The target is a pentatricopeptide repeat-containing protein from Pentapetalae: MLLTEQFSNDYISSLCKQNMYNEALVAFDFLQNNTNFRIRPSTYAGLISACSSLRSLQLGRKVHDHILLSKCQPDVILQNHILNTYGKCGSLEDARMVFDEMPQRNVVSWTAMIARCSQNGPENECD

The starting design is a 94-residue minibinder: NKLEELKKKLLKLLKKEKDEERRYLIIFMWIIVELIEQAVEENPKEKDEKIKKFYENAFTFLKKMLKRLSKEGDTKEIKEIKKLLKEAEKEVIN

Modelled complex:
């Protein structure tokens, strides 16, 4: 049981490394709906990066919601991945919400917010 | 039973497979079959809607994974696994 949980995380991570993002998210969805397997923070990071690469706000929100419902406490690194994904998906509102709720911010967090505001052109509004 | 036979065939395929990506896929398929077998043993009354839905989802997922495994063509071993998967699905769901 513990070994199968560990391998399932490794499988998803392997798919992400191979740029097989849709397959990784389908496997994630199956595991979450049909097993009690826990997802590691590093696997969540891979999944959220997959959503960024797909530019899918809907999938990014789904993975983010699962992170919040899990007992995984995202560190600054994972939270920066979430922030970057929302930025790449074009949702300043979601990105701002993540940024405002971060208990710790580093220069990477601030740089990502500034870069996203610059990417959105004349309608960007950075505080 | 057909689930045990399916697991044995997946392990035989794994022993011959050298490609790392395909090895991961075969192992994950084996894990899904193990989960089905475990559910059958723990839930002998197959009329529970949650368990029936689990079986349907698991077999559907296995079929998708097998389709990916056979992308470069059907070997004899893959054809045997396809047949076993259909037979196992009938035994578990029906």

The site is largely helical, with the target's aromatic Phe7, Tyr11 and Phe30 set among polar residues such as Asp10, Gln18, Glu23 and Asn34. The binder's second helix covers target Phe7 and Tyr11, while its third runs past target Glu23, Val26, Phe30 and Asn34.

Structures and binding outcomes alike are computer predictions, not measurements. Each trial alters the parent sequence, meaning the best binder design so far.

## Trial 1: positions 35 and 54

Versus the parent sequence, a binder with isoleucine in place of both Leu35 and Phe54 is predicted to bind worse. Leu35, on the second helix, grazes target loop residues Thr35 and Phe37, and Phe54, on the third, rests against target Asn34. Isoleucine branches close to the backbone and may fit either spot poorly, but the variant cannot be placed reliably enough to tell. The parent sequence stays.

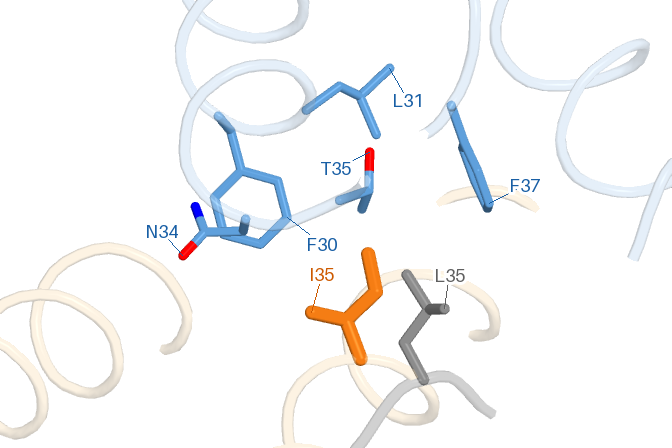
Isoleucine (orange) in place of Leu35 (gray), with target Phe30, Leu31, Asn34, Thr35 and Phe37 (blue). Dashes in these pictures mark polar contacts in a single prediction; the description keeps to bonds found in a majority of the models.

## Trial 2: positions 27 and 64

The modeled complex suggests that glutamate in place of Ile27, with arginine in place of Lys64, greatly tightens binding. On the second helix, Ile27 lies against target Phe7, which Glu27 only brushes, and binder Tyr24 loses contact with that ring. On the third helix, Lys64 has no steady partner, whereas Arg64 meets target Val26 and forms a salt bridge with target Glu23. Binder Arg68 gains a bridge to Glu23 too.

Arginine's broad, positive tip pairs well with a carboxylate, which plausibly explains the gain, although neither substitution is tested alone. Both are carried forward.

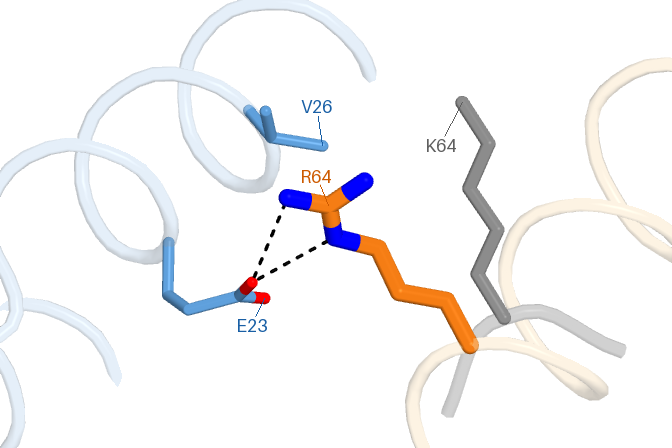
Arginine in place of Lys64, with target Glu23 and Val26.

## Trial 3: positions 32 and 61

Note that leucine in place of Ile32, with tyrosine in place of Phe61, is expected to weaken the complex severely. Both original residues touch target Phe30, and Phe61 also covers target Val26 and Ala27. The variant has no dependable placement. A hydroxyl may be costly on this nonpolar patch, or leucine's shape may disturb the fit. Neither is kept.

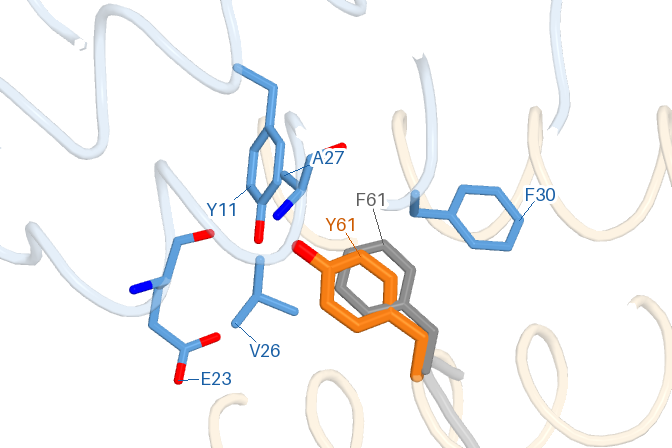
Tyrosine in place of Phe61, overlaid on the parent's pose, with target Tyr11, Glu23, Val26, Ala27 and Phe30.

## Trial 4: positions 28 and 31

Once the binder has tryptophan in place of Phe28 and valine in place of Ile31, the predicted interaction is badly undermined. On the second helix, Phe28 nestles among target Ser8, Tyr11, Ala27 and Leu31, while Ile31 meets target Thr4 and Phe7. Tryptophan may be too bulky for that recess, though the new contacts are uncertain. The parent sequence stands.

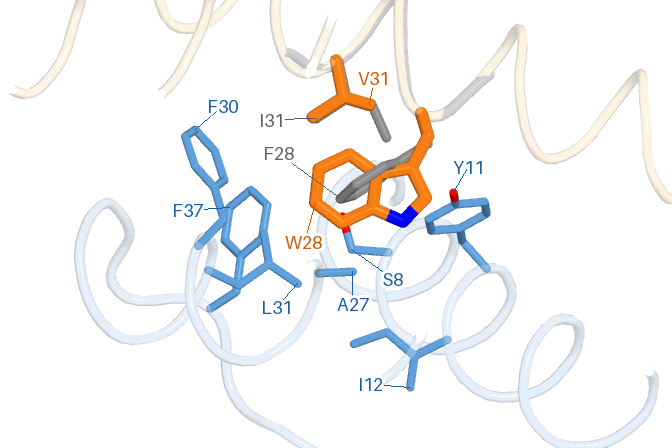
Tryptophan in place of Phe28 and valine in place of Ile31, overlaid on the parent's pose, with target Ser8, Tyr11, Ile12, Ala27, Phe30, Leu31 and Phe37.

## Trial 5: positions 24 and 25

With aspartate in place of Tyr24 and isoleucine in place of Leu25, modeled binding appears greatly diminished. Tyr24 spans target Asp10, Tyr11 and Ser14, but Asp24 reaches only Tyr11. Leu25 leans on that same tyrosine, which Ile25 hardly meets. Binder Met65 picks up Tyr11, while Glu21 loses target Gln18 and Phe28 loses target Ala27. Trading a broad ring for a short acid near target Asp10 probably costs packing and may add repulsion. Both substitutions are dropped.

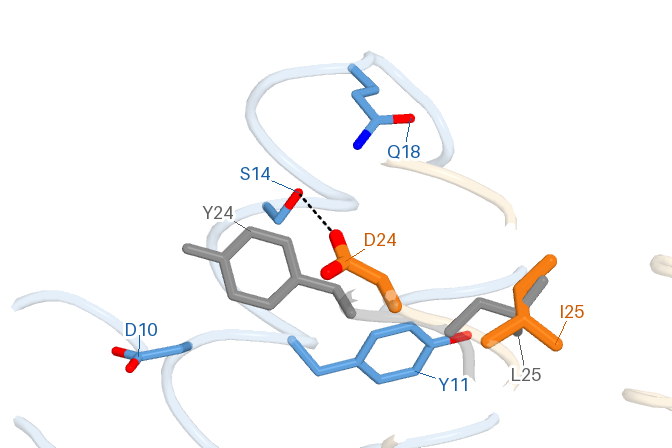
Aspartate in place of Tyr24 and isoleucine in place of Leu25, with target Asp10, Tyr11, Ser14 and Gln18.

## Trial 6: positions 24 and 27

Versus the parent sequence, a binder with phenylalanine in place of Tyr24 and arginine in place of Glu27 is predicted to bind about equally well. Phe24 keeps the tyrosine's partners, suggesting that the ring matters more than the hydroxyl. Arg27 lies more fully on target Phe7, and binder Asn57 gains a hydrogen bond to target Asn34, but Phe28 loses target Ala27. The parent sequence is retained.

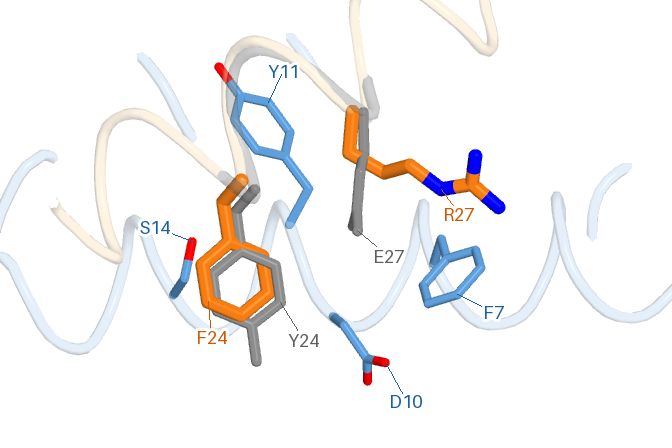
Phenylalanine in place of Tyr24 and arginine in place of Glu27, with target Phe7, Asp10, Tyr11 and Ser14.

## Trial 7: positions 57 and 58

The modeled complex suggests that leucine in place of Asn57, with arginine in place of Ala58, sharply loosens binding. On the third helix, Asn57 skims target Phe30 and Ala58 sits against it. A long, charged side chain may not fit where a methyl group meets this ring, but no trustworthy arrangement emerges to confirm that. The pair is discarded.

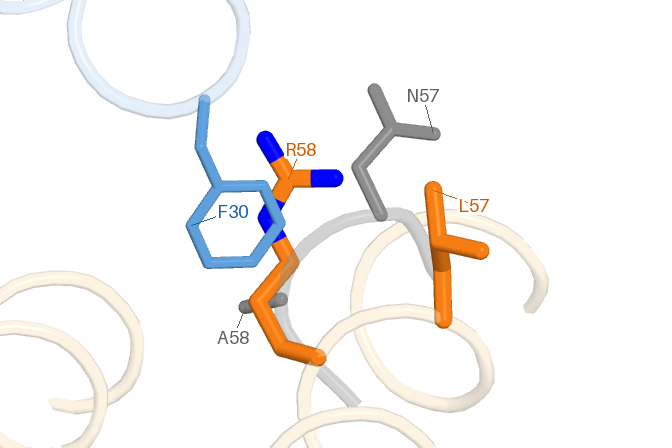
Arginine in place of Ala58 and leucine in place of Asn57, with target Phe30.

## Trial 8: positions 21 and 25

Note that phenylalanine in place of Glu21, with alanine in place of Leu25, is expected to leave the complex about as stable. Early in the second helix, Glu21 touches target Gln18, and Phe21 adds target Ser14. Ala25 nearly lets go of target Tyr11, but binder Met65 now reaches it, and Ile31 reaches target Phe37. These gains and losses may cancel, and the parent sequence stays.

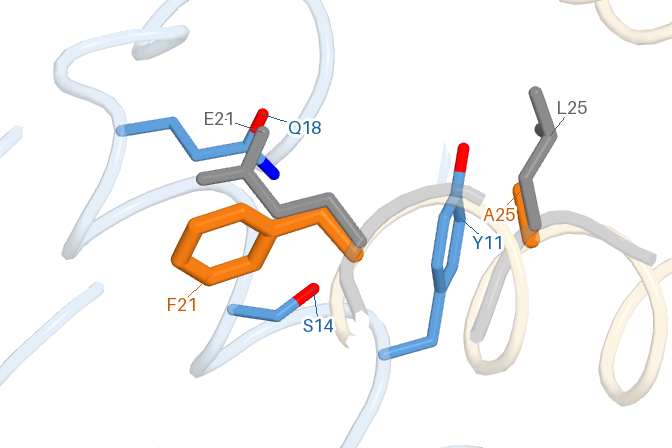
Phenylalanine in place of Glu21 and alanine in place of Leu25, with target Tyr11, Ser14 and Gln18.

## Trial 9: positions 21 and 54

Once the binder has aspartate in place of Glu21 and isoleucine in place of Phe54, the computed interaction is severely undermined. The original residues meet target Gln18 and Asn34, respectively, and their replacements cannot be located with confidence. Ile54 also appears in trial 1, which casts suspicion on it, although the shorter Asp21 may contribute. Neither is kept.

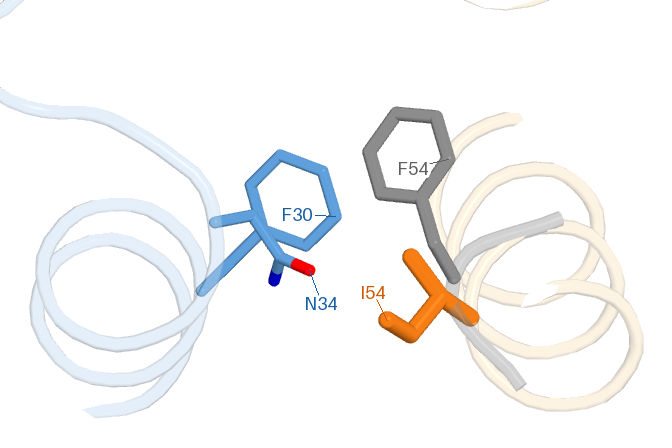
Isoleucine in place of Phe54, overlaid on the parent's pose, with target Phe30 and Asn34.

## Trial 10: positions 54 and 61

With tyrosine in place of both Phe54 and Phe61, predicted binding appears greatly diminished. Each ring gains only a hydroxyl, one by target Asn34 and the other over target Val26, Ala27 and Phe30, yet the binding geometry becomes uncertain. Together with trial 3, this suggests that the nonpolar patch disfavors Tyr61, without isolating it. The parent sequence stands.

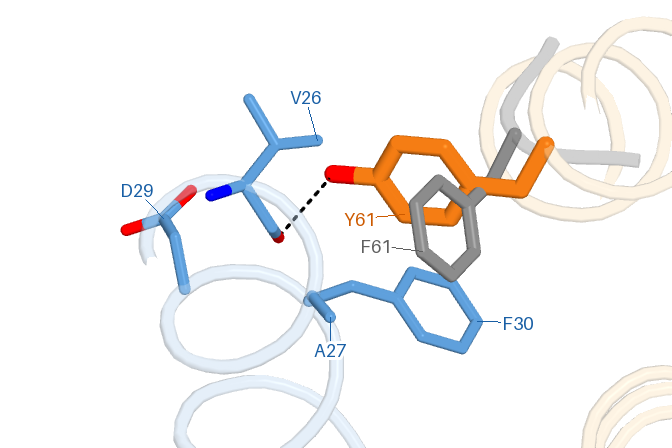
Tyrosine in place of Phe61, with target Val26, Ala27, Asp29 and Phe30.

## Trial 11: positions 31 and 68

Versus the parent sequence, a binder with asparagine in place of Ile31 and glutamate in place of Arg68 is predicted to bind far worse. Arg68 hydrogen-bonds to target Tyr11, touches target Met20 and pairs with target Glu23. Glutamate would set acid against acid, while asparagine would bring a polar amide to target Thr4 and Phe7. Either could hurt, and the variant's placement is unresolved. Both are dropped.

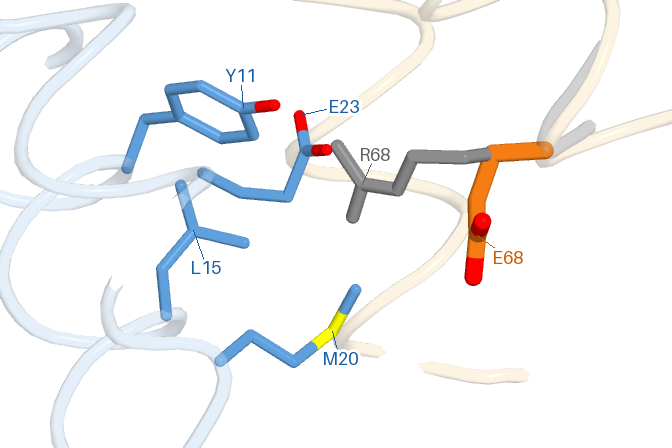
Glutamate in place of Arg68, overlaid on the parent's pose, with target Tyr11, Leu15, Met20 and Glu23.

## Trial 12: positions 21 and 64

The modeled complex suggests that threonine in place of Glu21, with lysine in place of Arg64, greatly loosens binding. At stake are Glu21's contact with target Gln18 and Arg64's with target Glu23 and Val26. The result fits a preference for arginine, but the starting design docks with Lys64 and this variant finds no reliable position, so threonine may share the blame. The parent sequence is retained.

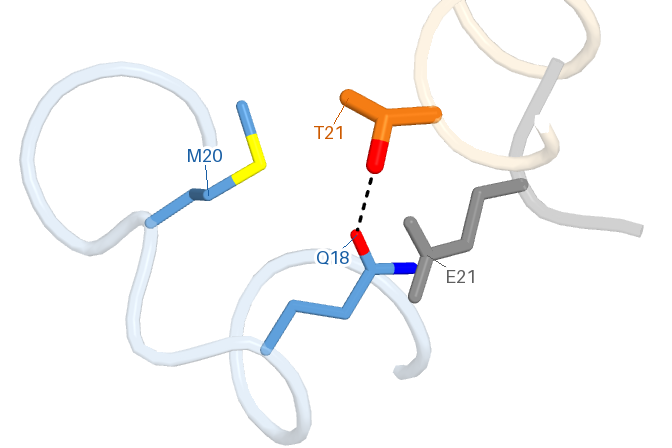
Threonine in place of Glu21, with target Gln18 and Met20.

## Trial 13: positions 31 and 57

Note that valine in place of Ile31, with aspartate in place of Asn57, is expected to strengthen the complex greatly. Val31 keeps target Thr4 and Phe7 and adds Phe37, while Asp57, like asparagine, only skims target Phe30. Binder Trp30 reaches target Thr4, and Glu27 settles on target Phe7, though near the like charge of target Asp10. Arg64 loses target Val26.

The smaller valine may let the second helix seat more closely, but the contacts do not reveal each substitution's share. Both are carried forward. Valine's presence here also makes Trp28 the likelier problem in trial 4.

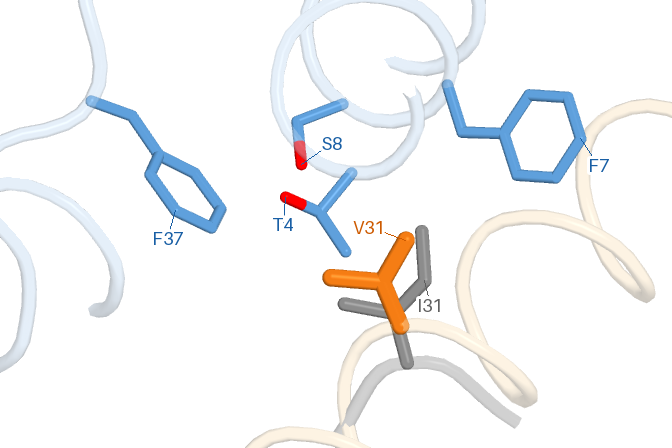
Valine in place of Ile31, with target Thr4, Phe7, Ser8 and Phe37.

## Trial 14: positions 24 and 31

Once the binder has asparagine in place of Tyr24 and leucine in place of Val31, the predicted interaction is badly undermined. Asn24 keeps target Asp10 and Ser14 but misses Tyr11. The leucine keeps target Thr4 and Phe7 but misses Phe37. Binder Trp30 also leaves target Thr4, although Asp57 closes on target Phe30. Reduced packing along the second helix is a plausible cause. Neither substitution is kept.

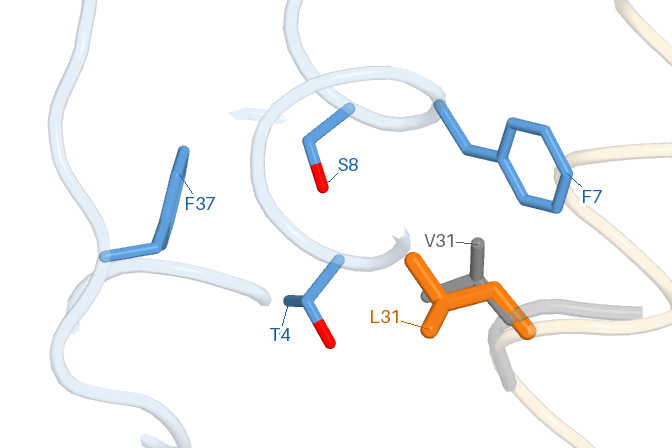
Leucine in place of Val31, with target Thr4, Phe7, Ser8 and Phe37.

## Trial 15: positions 25 and 54

With alanine in place of Leu25 and methionine in place of Phe54, modeled binding appears essentially unaffected. Ala25 again scarcely reaches target Tyr11, suggesting that leucine's contact is dispensable. Met54 still rests on target Asn34, perhaps because its flexible chain adapts where isoleucine cannot. Binder Asp57 and Arg68 add packing against target Phe30 and Met20, respectively. The parent sequence stays.

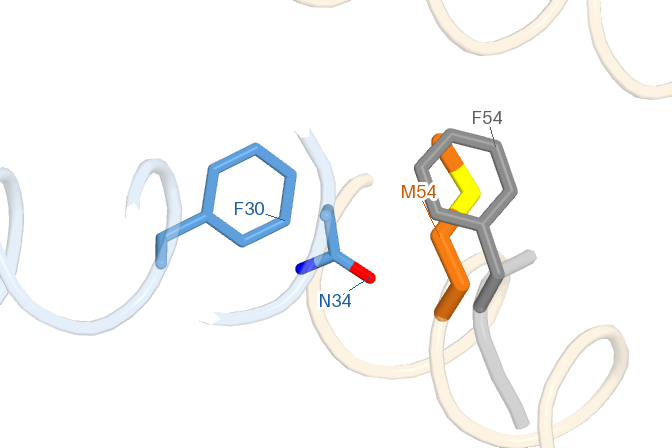
Methionine in place of Phe54, with target Phe30 and Asn34.

## Trial 16: positions 24 and 28

Versus the parent sequence, a binder with alanine in place of Tyr24 and leucine in place of Phe28 is predicted to bind far worse. Both original rings press on target Tyr11 and its surroundings. Smaller side chains probably leave this surface poorly covered, though the variant yields no dependable structure of the complex. The pair is discarded.

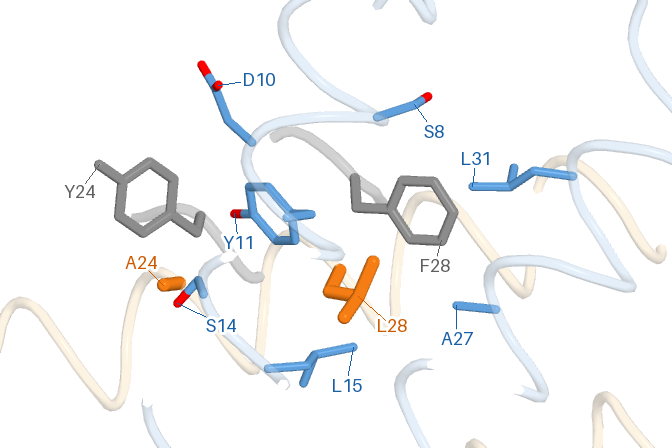
Leucine in place of Phe28 and alanine in place of Tyr24, with target Ser8, Asp10, Tyr11, Ser14, Leu15, Ala27 and Leu31.

## What the target asks of a binder

The best design overall comes from trial 13: NKLEELKKKLLKLLKKEKDEERRYLIEFMWVIVELIEQAVEENPKEKDEKIKKFYEDAFTFLKRMLKRLSKEGDTKEIKEIKKLLKEAEKEVIN

It differs from the start by Glu27, Val31, Asp57 and Arg64, and is predicted to bind far better, through a confidently modeled interface.

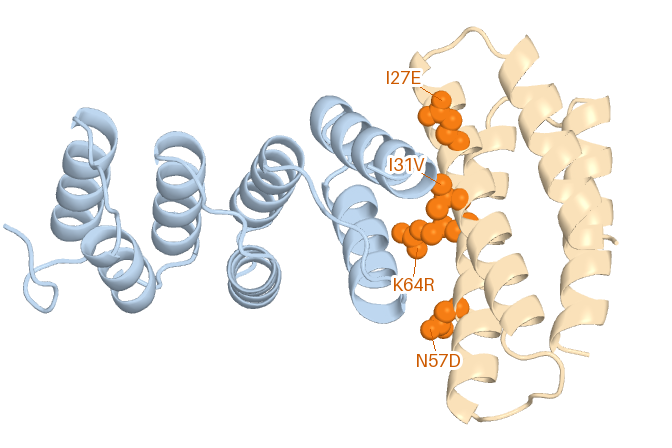
The final complex, with the target pale blue, the binder pale orange and the side chains that differ from the start as orange spheres.

Because the substitutions come in pairs, preferences at single positions are inferences. On the binder's second helix, the predictions favor tyrosine or phenylalanine at 24 and phenylalanine at 28, both against target Tyr11, with a compact valine at 31 among target Thr4, Phe7 and Phe37. On the third, they favor a small Ala58 and a nonpolar Phe61 against target Phe30, phenylalanine or methionine at 54 by target Asn34, and arginines at 64 and 68 facing target Glu23.

Binder positions 21, 25 and 27 allow some latitude, accepting phenylalanine, alanine and arginine, respectively. The predictions argue against short side chains at 24, resizing Phe28, leucine or asparagine at 31, isoleucine at 54, a bulky charge at 58, a hydroxyl at 61 and an acid at 68.